# Editing a nanobody against a DUF2789 protein

The target was a DUF2789 domain-containing protein from Pseudomonadota.

Target sequence: METTGYHTLNDLFAQLGLSSEDAAIHEFLITHYLHRHEKLSSASFWSEGQRDFLRSAIEEDSDWCVAVDELDTLLRH

Starting nanobody, numbered sequentially along the chain: QVQLQESGGGLVQAGGSLRLSCTTSGFTIYFHALSWFRQAPGEEREFVGAISGSGSRTDYADSVKGRFTISRDNAKNTFYLQMNSLKTEDTAVYYCAKANRLSALTSAEAYDYWGQGTQVTVSS

Modelled complex:
Amino acid sequence: METTGYHTLNDLFAQLGLSSEDAAIHEFLITHYLHRHEKLSSASFWSEGQRDFLRSAIEEDSDWCVAVDELDTLLRH
Amino acid sequence: QVQLQESGGGLVQAGGSLRLSCTTSGFTIYFHALSWFRQAPGEEREFVGAISGSGSRTDYADSVKGRFTISRDNAKNTFYLQMNSLKTEDTAVYYCAKANRLSALTSAEAYDYWGQGTQVTVSS
Repeated sequence: METTGYHTLNDLFAQLGLSSEDAAIHEFLITHYLHRHEKLSSASFWSEGQRDFLRSAIEEDSDWCVAVDELDTLLRH
Repeated sequence: QVQLQESGGGLVQAGGSLRLSCTTSGFTIYFHALSWFRQAPGEEREFVGAISGSGSRTDYADSVKGRFTISRDNAKNTFYLQMNSLKTEDTAVYYCAKANRLSALTSAEAYDYWGQGTQVTVSS
């Protein structure tokens, strides 16, 4: 089991140009929702650059995949 | 200030069950991974299991798979370790821990904060 090289949810928020403070992330997660069948990378609350990054991170099997999967899951609850 | 506090430890006969609780404060349990470790006398802390912030990912040590289950209640800022079919080799101090890493759940170095531990003793 490796202990380095993986991105956190905090890292993902910073990469998206958003505040990565815990309180800010929590606020984002409770004020935004993905509806059933809505893709994470297509949600209207992203900028085009944010959508492009998320799409690429999903498609390229990147070191972001764990953080992106967590974000997807947290936004549907 | 981040705090974790274990409870529910005690003496139990082999084959029995016990549920440990880890009550947390000072951080957002909602998106942080949480884990259980254990330590027998003279040994290093051993990974028991972990659950991701979303709950979608769980991992367990081979020695406890099928017998132990981690769950969480975000509204109560608490997560749980349900231990079934207990064996004498499960005797240890059990610790809960908060991680900042999503992917490195089995290494103690991935965890920033630890509880003080609760003793579980399994008698034959």

All structures and binding changes described here were predicted by computation, and none was observed experimentally.

## Step 1: S54->E and T106->L

S54->E in CDR2 with T106->L in CDR3 was predicted to be damaging. Neither this variant nor the starting nanobody could be placed reliably on the target, so contacts offered no explanation. The starting sequence remained the template, the best design so far.

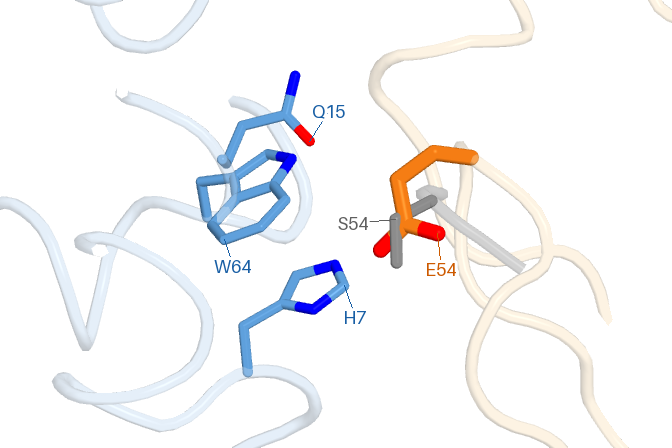
S54->E near target H7, Q15 and W64, with the old binder laid onto the new pose (old side chain gray, new one orange, target residues blue). Dashes in these pictures mark polar contacts in a single prediction; the text follows the consensus of the predictions, so the two can differ.

## Step 2: Y30->M and L102->V

With Y30->M in CDR1 and L102->V in CDR3, the modelled interface deteriorated. The binder gave up an aromatic ring and shortened a hydrophobic side chain, but its placement stayed uncertain and neither edit could be singled out.

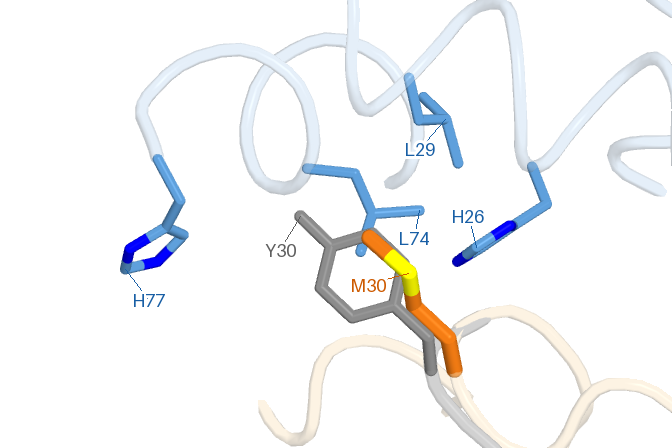
Y30->M beside target H26, L29, L74 and H77.

## Step 3: Y30->M and G53->Y

Pairing Y30->M with G53->Y was also predicted to be damaging. A bulky ring replaced a flexible CDR2 glycine, and again no dependable binding mode emerged to explain the result.

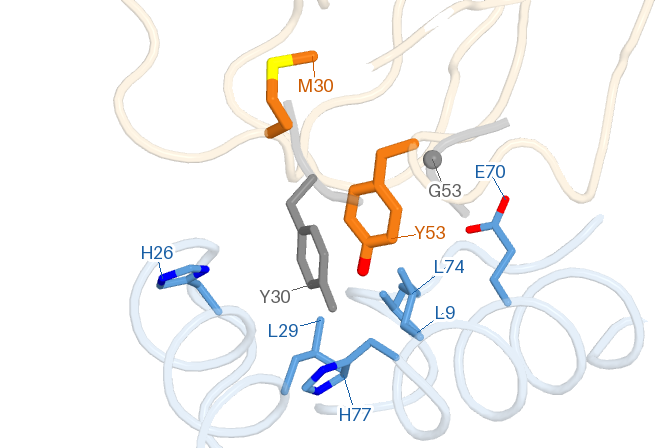
Y30->M and G53->Y among target residues including H26, L29, E70 and L74.

## Step 4: S54->H

S54->H alone made the modelled interface deteriorate. A small hydroxyl side chain gave way to an imidazole ring, with no trustworthy contacts before or after.

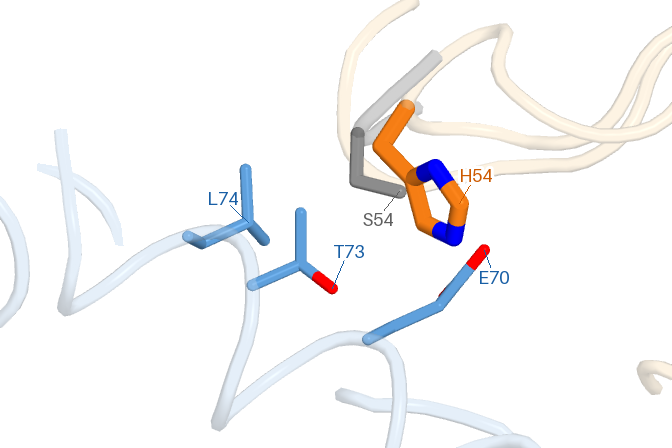
S54->H beside target E70, T73 and L74.

## Step 5: F31->L

F31->L in CDR1 was predicted to be highly advantageous. For the first time the nanobody took up a well-defined position, with L31 resting against the target's helical residues D22 and I25. Leucine is hydrophobic like phenylalanine but smaller and more flexible, so it may have fitted where the ring could not. This variant became the template.

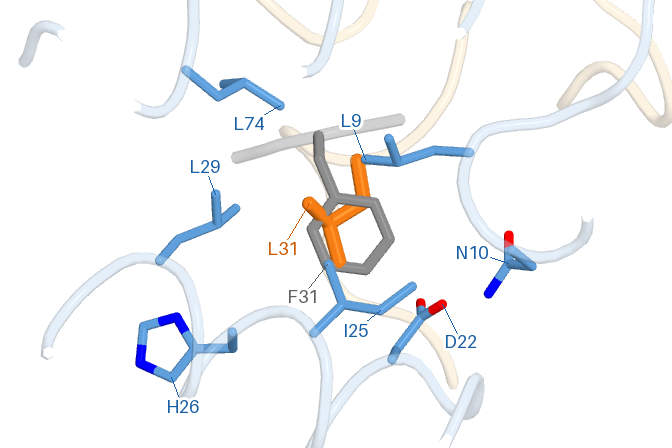
F31->L amid target residues including L9, D22, I25 and H26.

## Step 6: S52->K and S54->H

The modelled interface deteriorated sharply with S52->K and S54->H. In the template's CDR2, S52 only grazed target E70, whereas S54 hydrogen-bonded to E70 through both backbone and side chain and lay against target T73 and L74. The variant could no longer be placed reliably. Losing the S54 hydroxyl was a plausible cause, though the long lysine may have contributed.

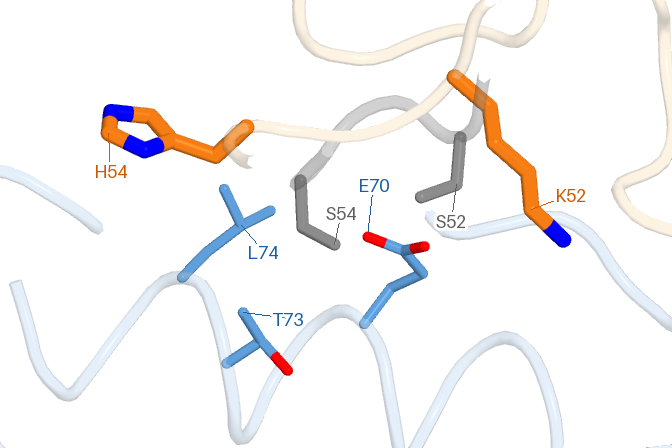
S52->K and S54->H near target E70, T73 and L74.

## Step 7: F27->W

F27->W was predicted to be severely damaging. F27 in CDR1 had only brushed target D22, yet tryptophan left the binding mode unresolved. So slight a contact explained little; perhaps the larger ring disturbed the loop's shape.

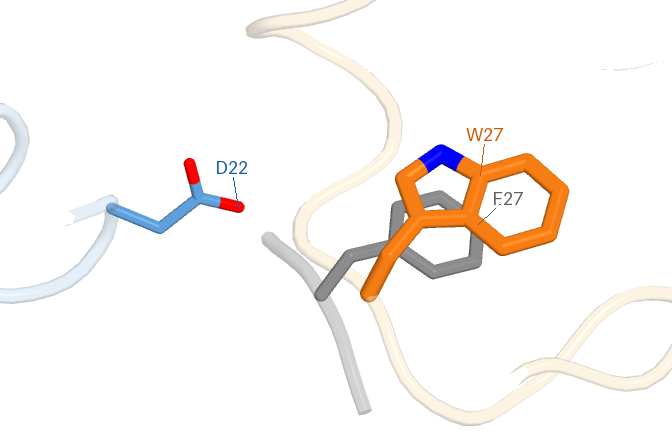
F27->W near target D22.

## Step 8: T28->R and S52->Y

Together, T28->R and S52->Y caused a steep deterioration of the modelled interface. Binder T28 had sat against target D22 and hydrogen-bonded to it through the backbone, while S52 lay at the edge of target E70. With both enlarged, the defined placement vanished, possibly through crowding at either site.

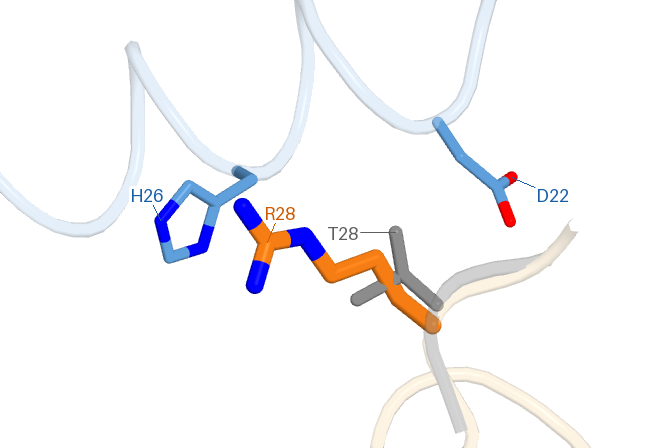
T28->R near target D22 and H26, with the variant laid onto the earlier design's pose.

## Step 9: Y30->W

The prediction for Y30->W was strongly damaging. The binder's tyrosine had hydrogen-bonded to target H26 while leaning on target L29 and L74, suiting a patch that was part polar and part hydrophobic. With tryptophan, which is larger and lacks the hydroxyl, no reliable arrangement was found.

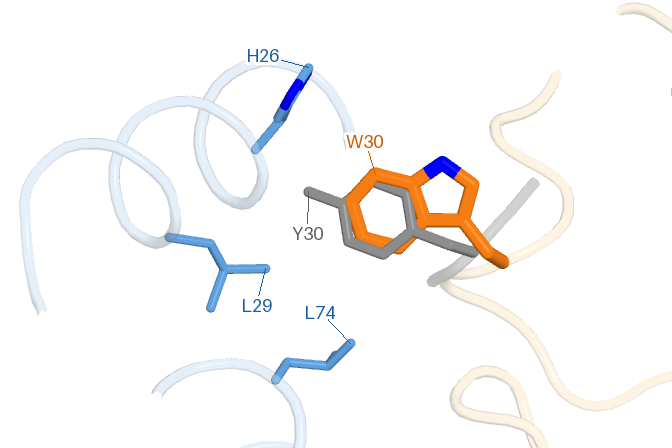
Y30->W beside target H26, L29 and L74.

## Step 10: A110->E

After A110->E in CDR3, the modelled interface deteriorated greatly. A110 had made no lasting contact with the target, yet glutamate left the nanobody's position uncertain. The contacts did not explain this, although added negative charge might suit this acidic target poorly.

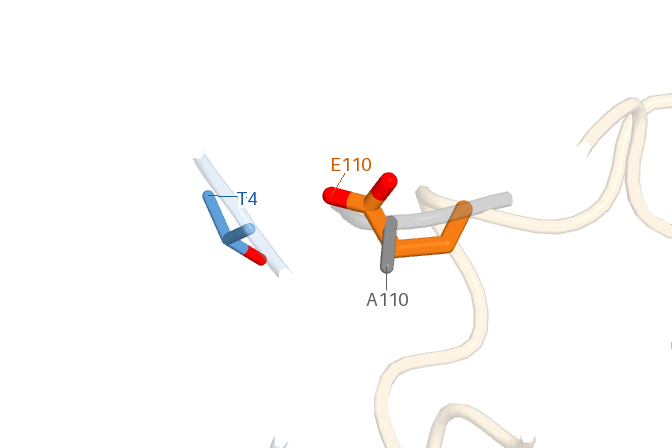
A110->E near target T4.

## Step 11: A108->P

A108->P, also in CDR3, was predicted to be advantageous. Neither residue touched the target consistently, so any benefit was presumably indirect. Proline restricts the backbone and may have steadied the loop in a useful shape. P108 joined L31 in the template.

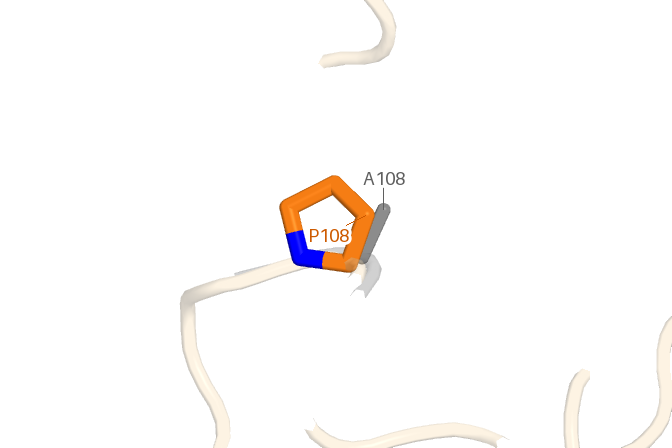
A108->P, with no target residue close enough to be drawn.

## Step 12: R101->M and S103->Y

Combining R101->M and S103->Y in CDR3 was predicted to be damaging. R101 had rested on target Y6, whereas M101 merely skimmed target T8. S103 had lightly touched target G5, Y6 and V66, and Y103 settled against Y6. The target's ring thus changed partners without a net benefit.

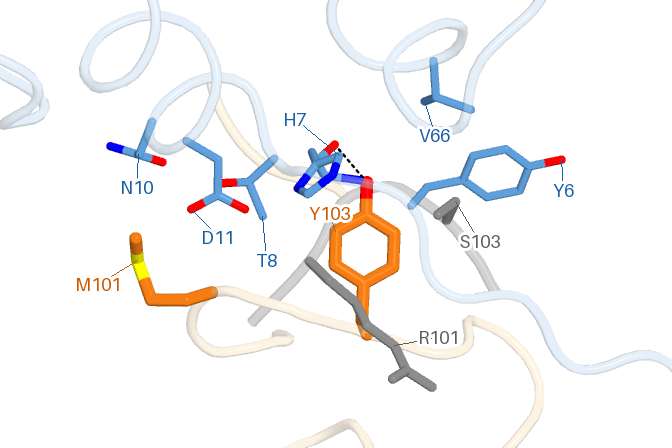
R101->M and S103->Y near target Y6, T8 and V66, with the old binder laid onto the new pose.

## Step 13: S103->Y

With S103->Y alone, the modelled interface deteriorated markedly. Y103 pressed against target Y6 and V66, which serine had hardly reached, so lost packing was no explanation. The ring may have strained the fit of CDR3. The milder outcome in step 12 suggested that M101 had partly offset the cost of this tyrosine.

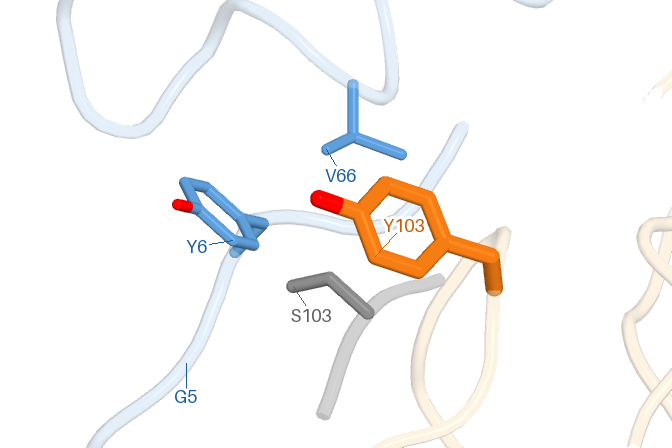
S103->Y beside target G5, Y6 and V66.

## Step 14: Y30->W

On the template now carrying P108, Y30->W was again predicted to be highly damaging. This time the complex stayed well defined: W30 lay against target H26, L29 and L74, but the hydrogen bond to H26 was gone. Extra aromatic surface apparently could not replace the tyrosine's polar contact.

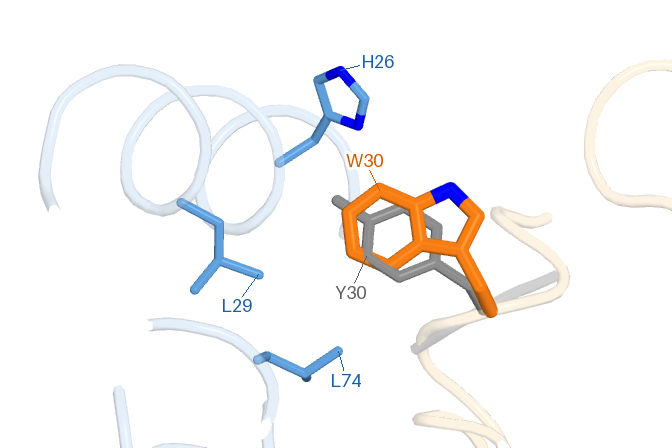
Y30->W with target H26, L29 and L74.

## Step 15: T28->V and L102->G

The modelled interface improved with T28->V and L102->G. Valine, similar in shape to threonine, kept both the packing and the backbone hydrogen bond with target D22, so the hydroxyl seemed dispensable. L102 had contacted target T8, V66 and A67; G102 instead formed a backbone-to-backbone hydrogen bond with target Y6. Binder Y30 also gained packing against target H26.

Removing the leucine side chain may have let CDR3 approach the target's N-terminal loop, but neither edit was tested alone. Both entered the template.

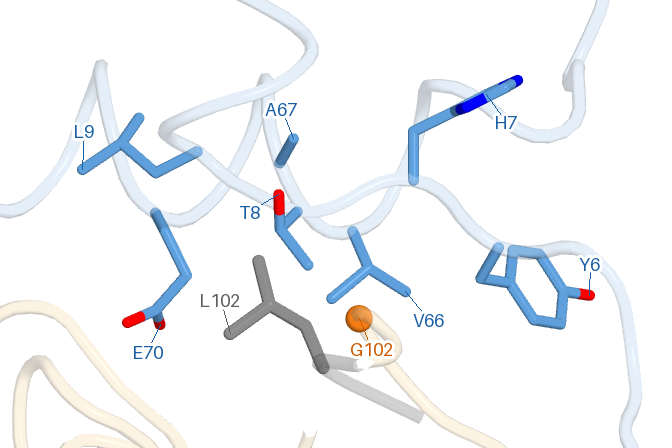
L102->G among target residues including Y6, T8, V66 and A67.

## Step 16: S54->H and S103->Y

S54->H with S103->Y was predicted to be very damaging. H54 touched target L74 and H77 but lost both of serine's hydrogen bonds to target E70. S103 had by now nestled against target Y6 and V66, and Y103 kept only V66. The nanobody shifted, also breaking the backbone bonds from G53 to target E70 and from G102 to target Y6. One or both rings were probably too large for these close approaches.

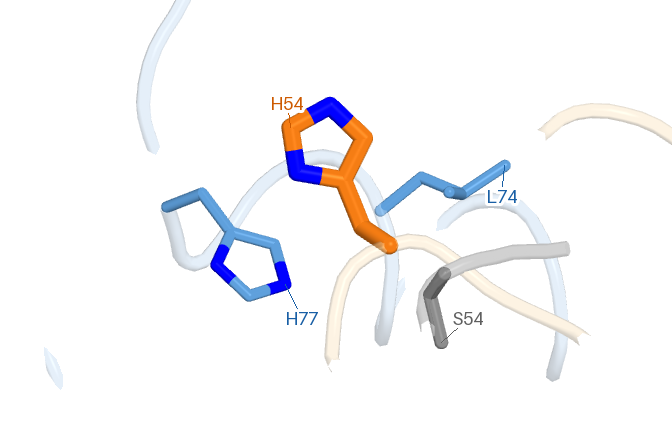
S54->H near target L74 and H77, with the old binder laid onto the new pose.

## Step 17: N100->R and G102->I

Under N100->R and G102->I, the modelled interface deteriorated substantially. R100, like the asparagine, scarcely reached target T8, and I102 retained the backbone bond to target Y6, which therefore did not require glycine. Binder R101 gained a salt bridge with target D11, while Y30 lost its packing on target H26. These modest changes did not clearly explain so large a decline, though added bulk in CDR3 may have affected how CDR1 sat.

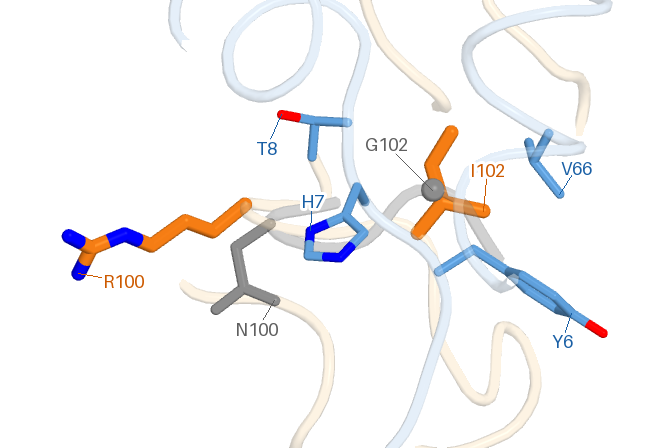
N100->R and G102->I near target Y6, H7, T8 and V66.

## The resulting design

The best design carried T28->V, F31->L, L102->G and A108->P. Its modelled interface was well defined and greatly improved over the start.

Final sequence: QVQLQESGGGLVQAGGSLRLSCTTSGFVIYLHALSWFRQAPGEEREFVGAISGSGSRTDYADSVKGRFTISRDNAKNTFYLQMNSLKTEDTAVYYCAKANRGSALTSPEAYDYWGQGTQVTVSS

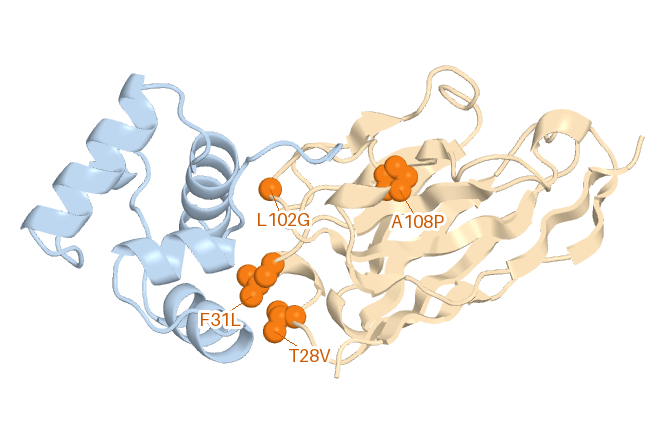
The final complex, with the target pale blue, the binder pale orange and side chains that differ from the start as orange spheres.

## What this target wants from a binder

In CDR1, the predictions favored a close fit to the target's helical surface from D22 to L29. Leucine in place of phenylalanine at binder position 31 gave the clearest gain. V28 and H32 both hydrogen-bonded to target D22, the former through its backbone. Position 30 was best served by tyrosine, which bonded to target H26 while covering target L29 and L74.

In CDR2, they favored small residues, with G53 and S54 hydrogen-bonding to target E70. In CDR3, they favored a compact G102 and S103 beside target Y6, although glycine's benefit was never separated from that of V28. R101 bonded to the backbone of target T4, and proline at 108 helped without steady contact.

The predictions disfavored tryptophan at binder positions 27 and 30, histidine at 54, tyrosine at 103 and glutamate at 110. Larger side chains at 28, 52, 53, 100 and 102 also fared poorly, but were tried only in pairs of edits. Overall, preserving hydrogen bonds with modest side chains was predicted to serve binding better than adding bulk.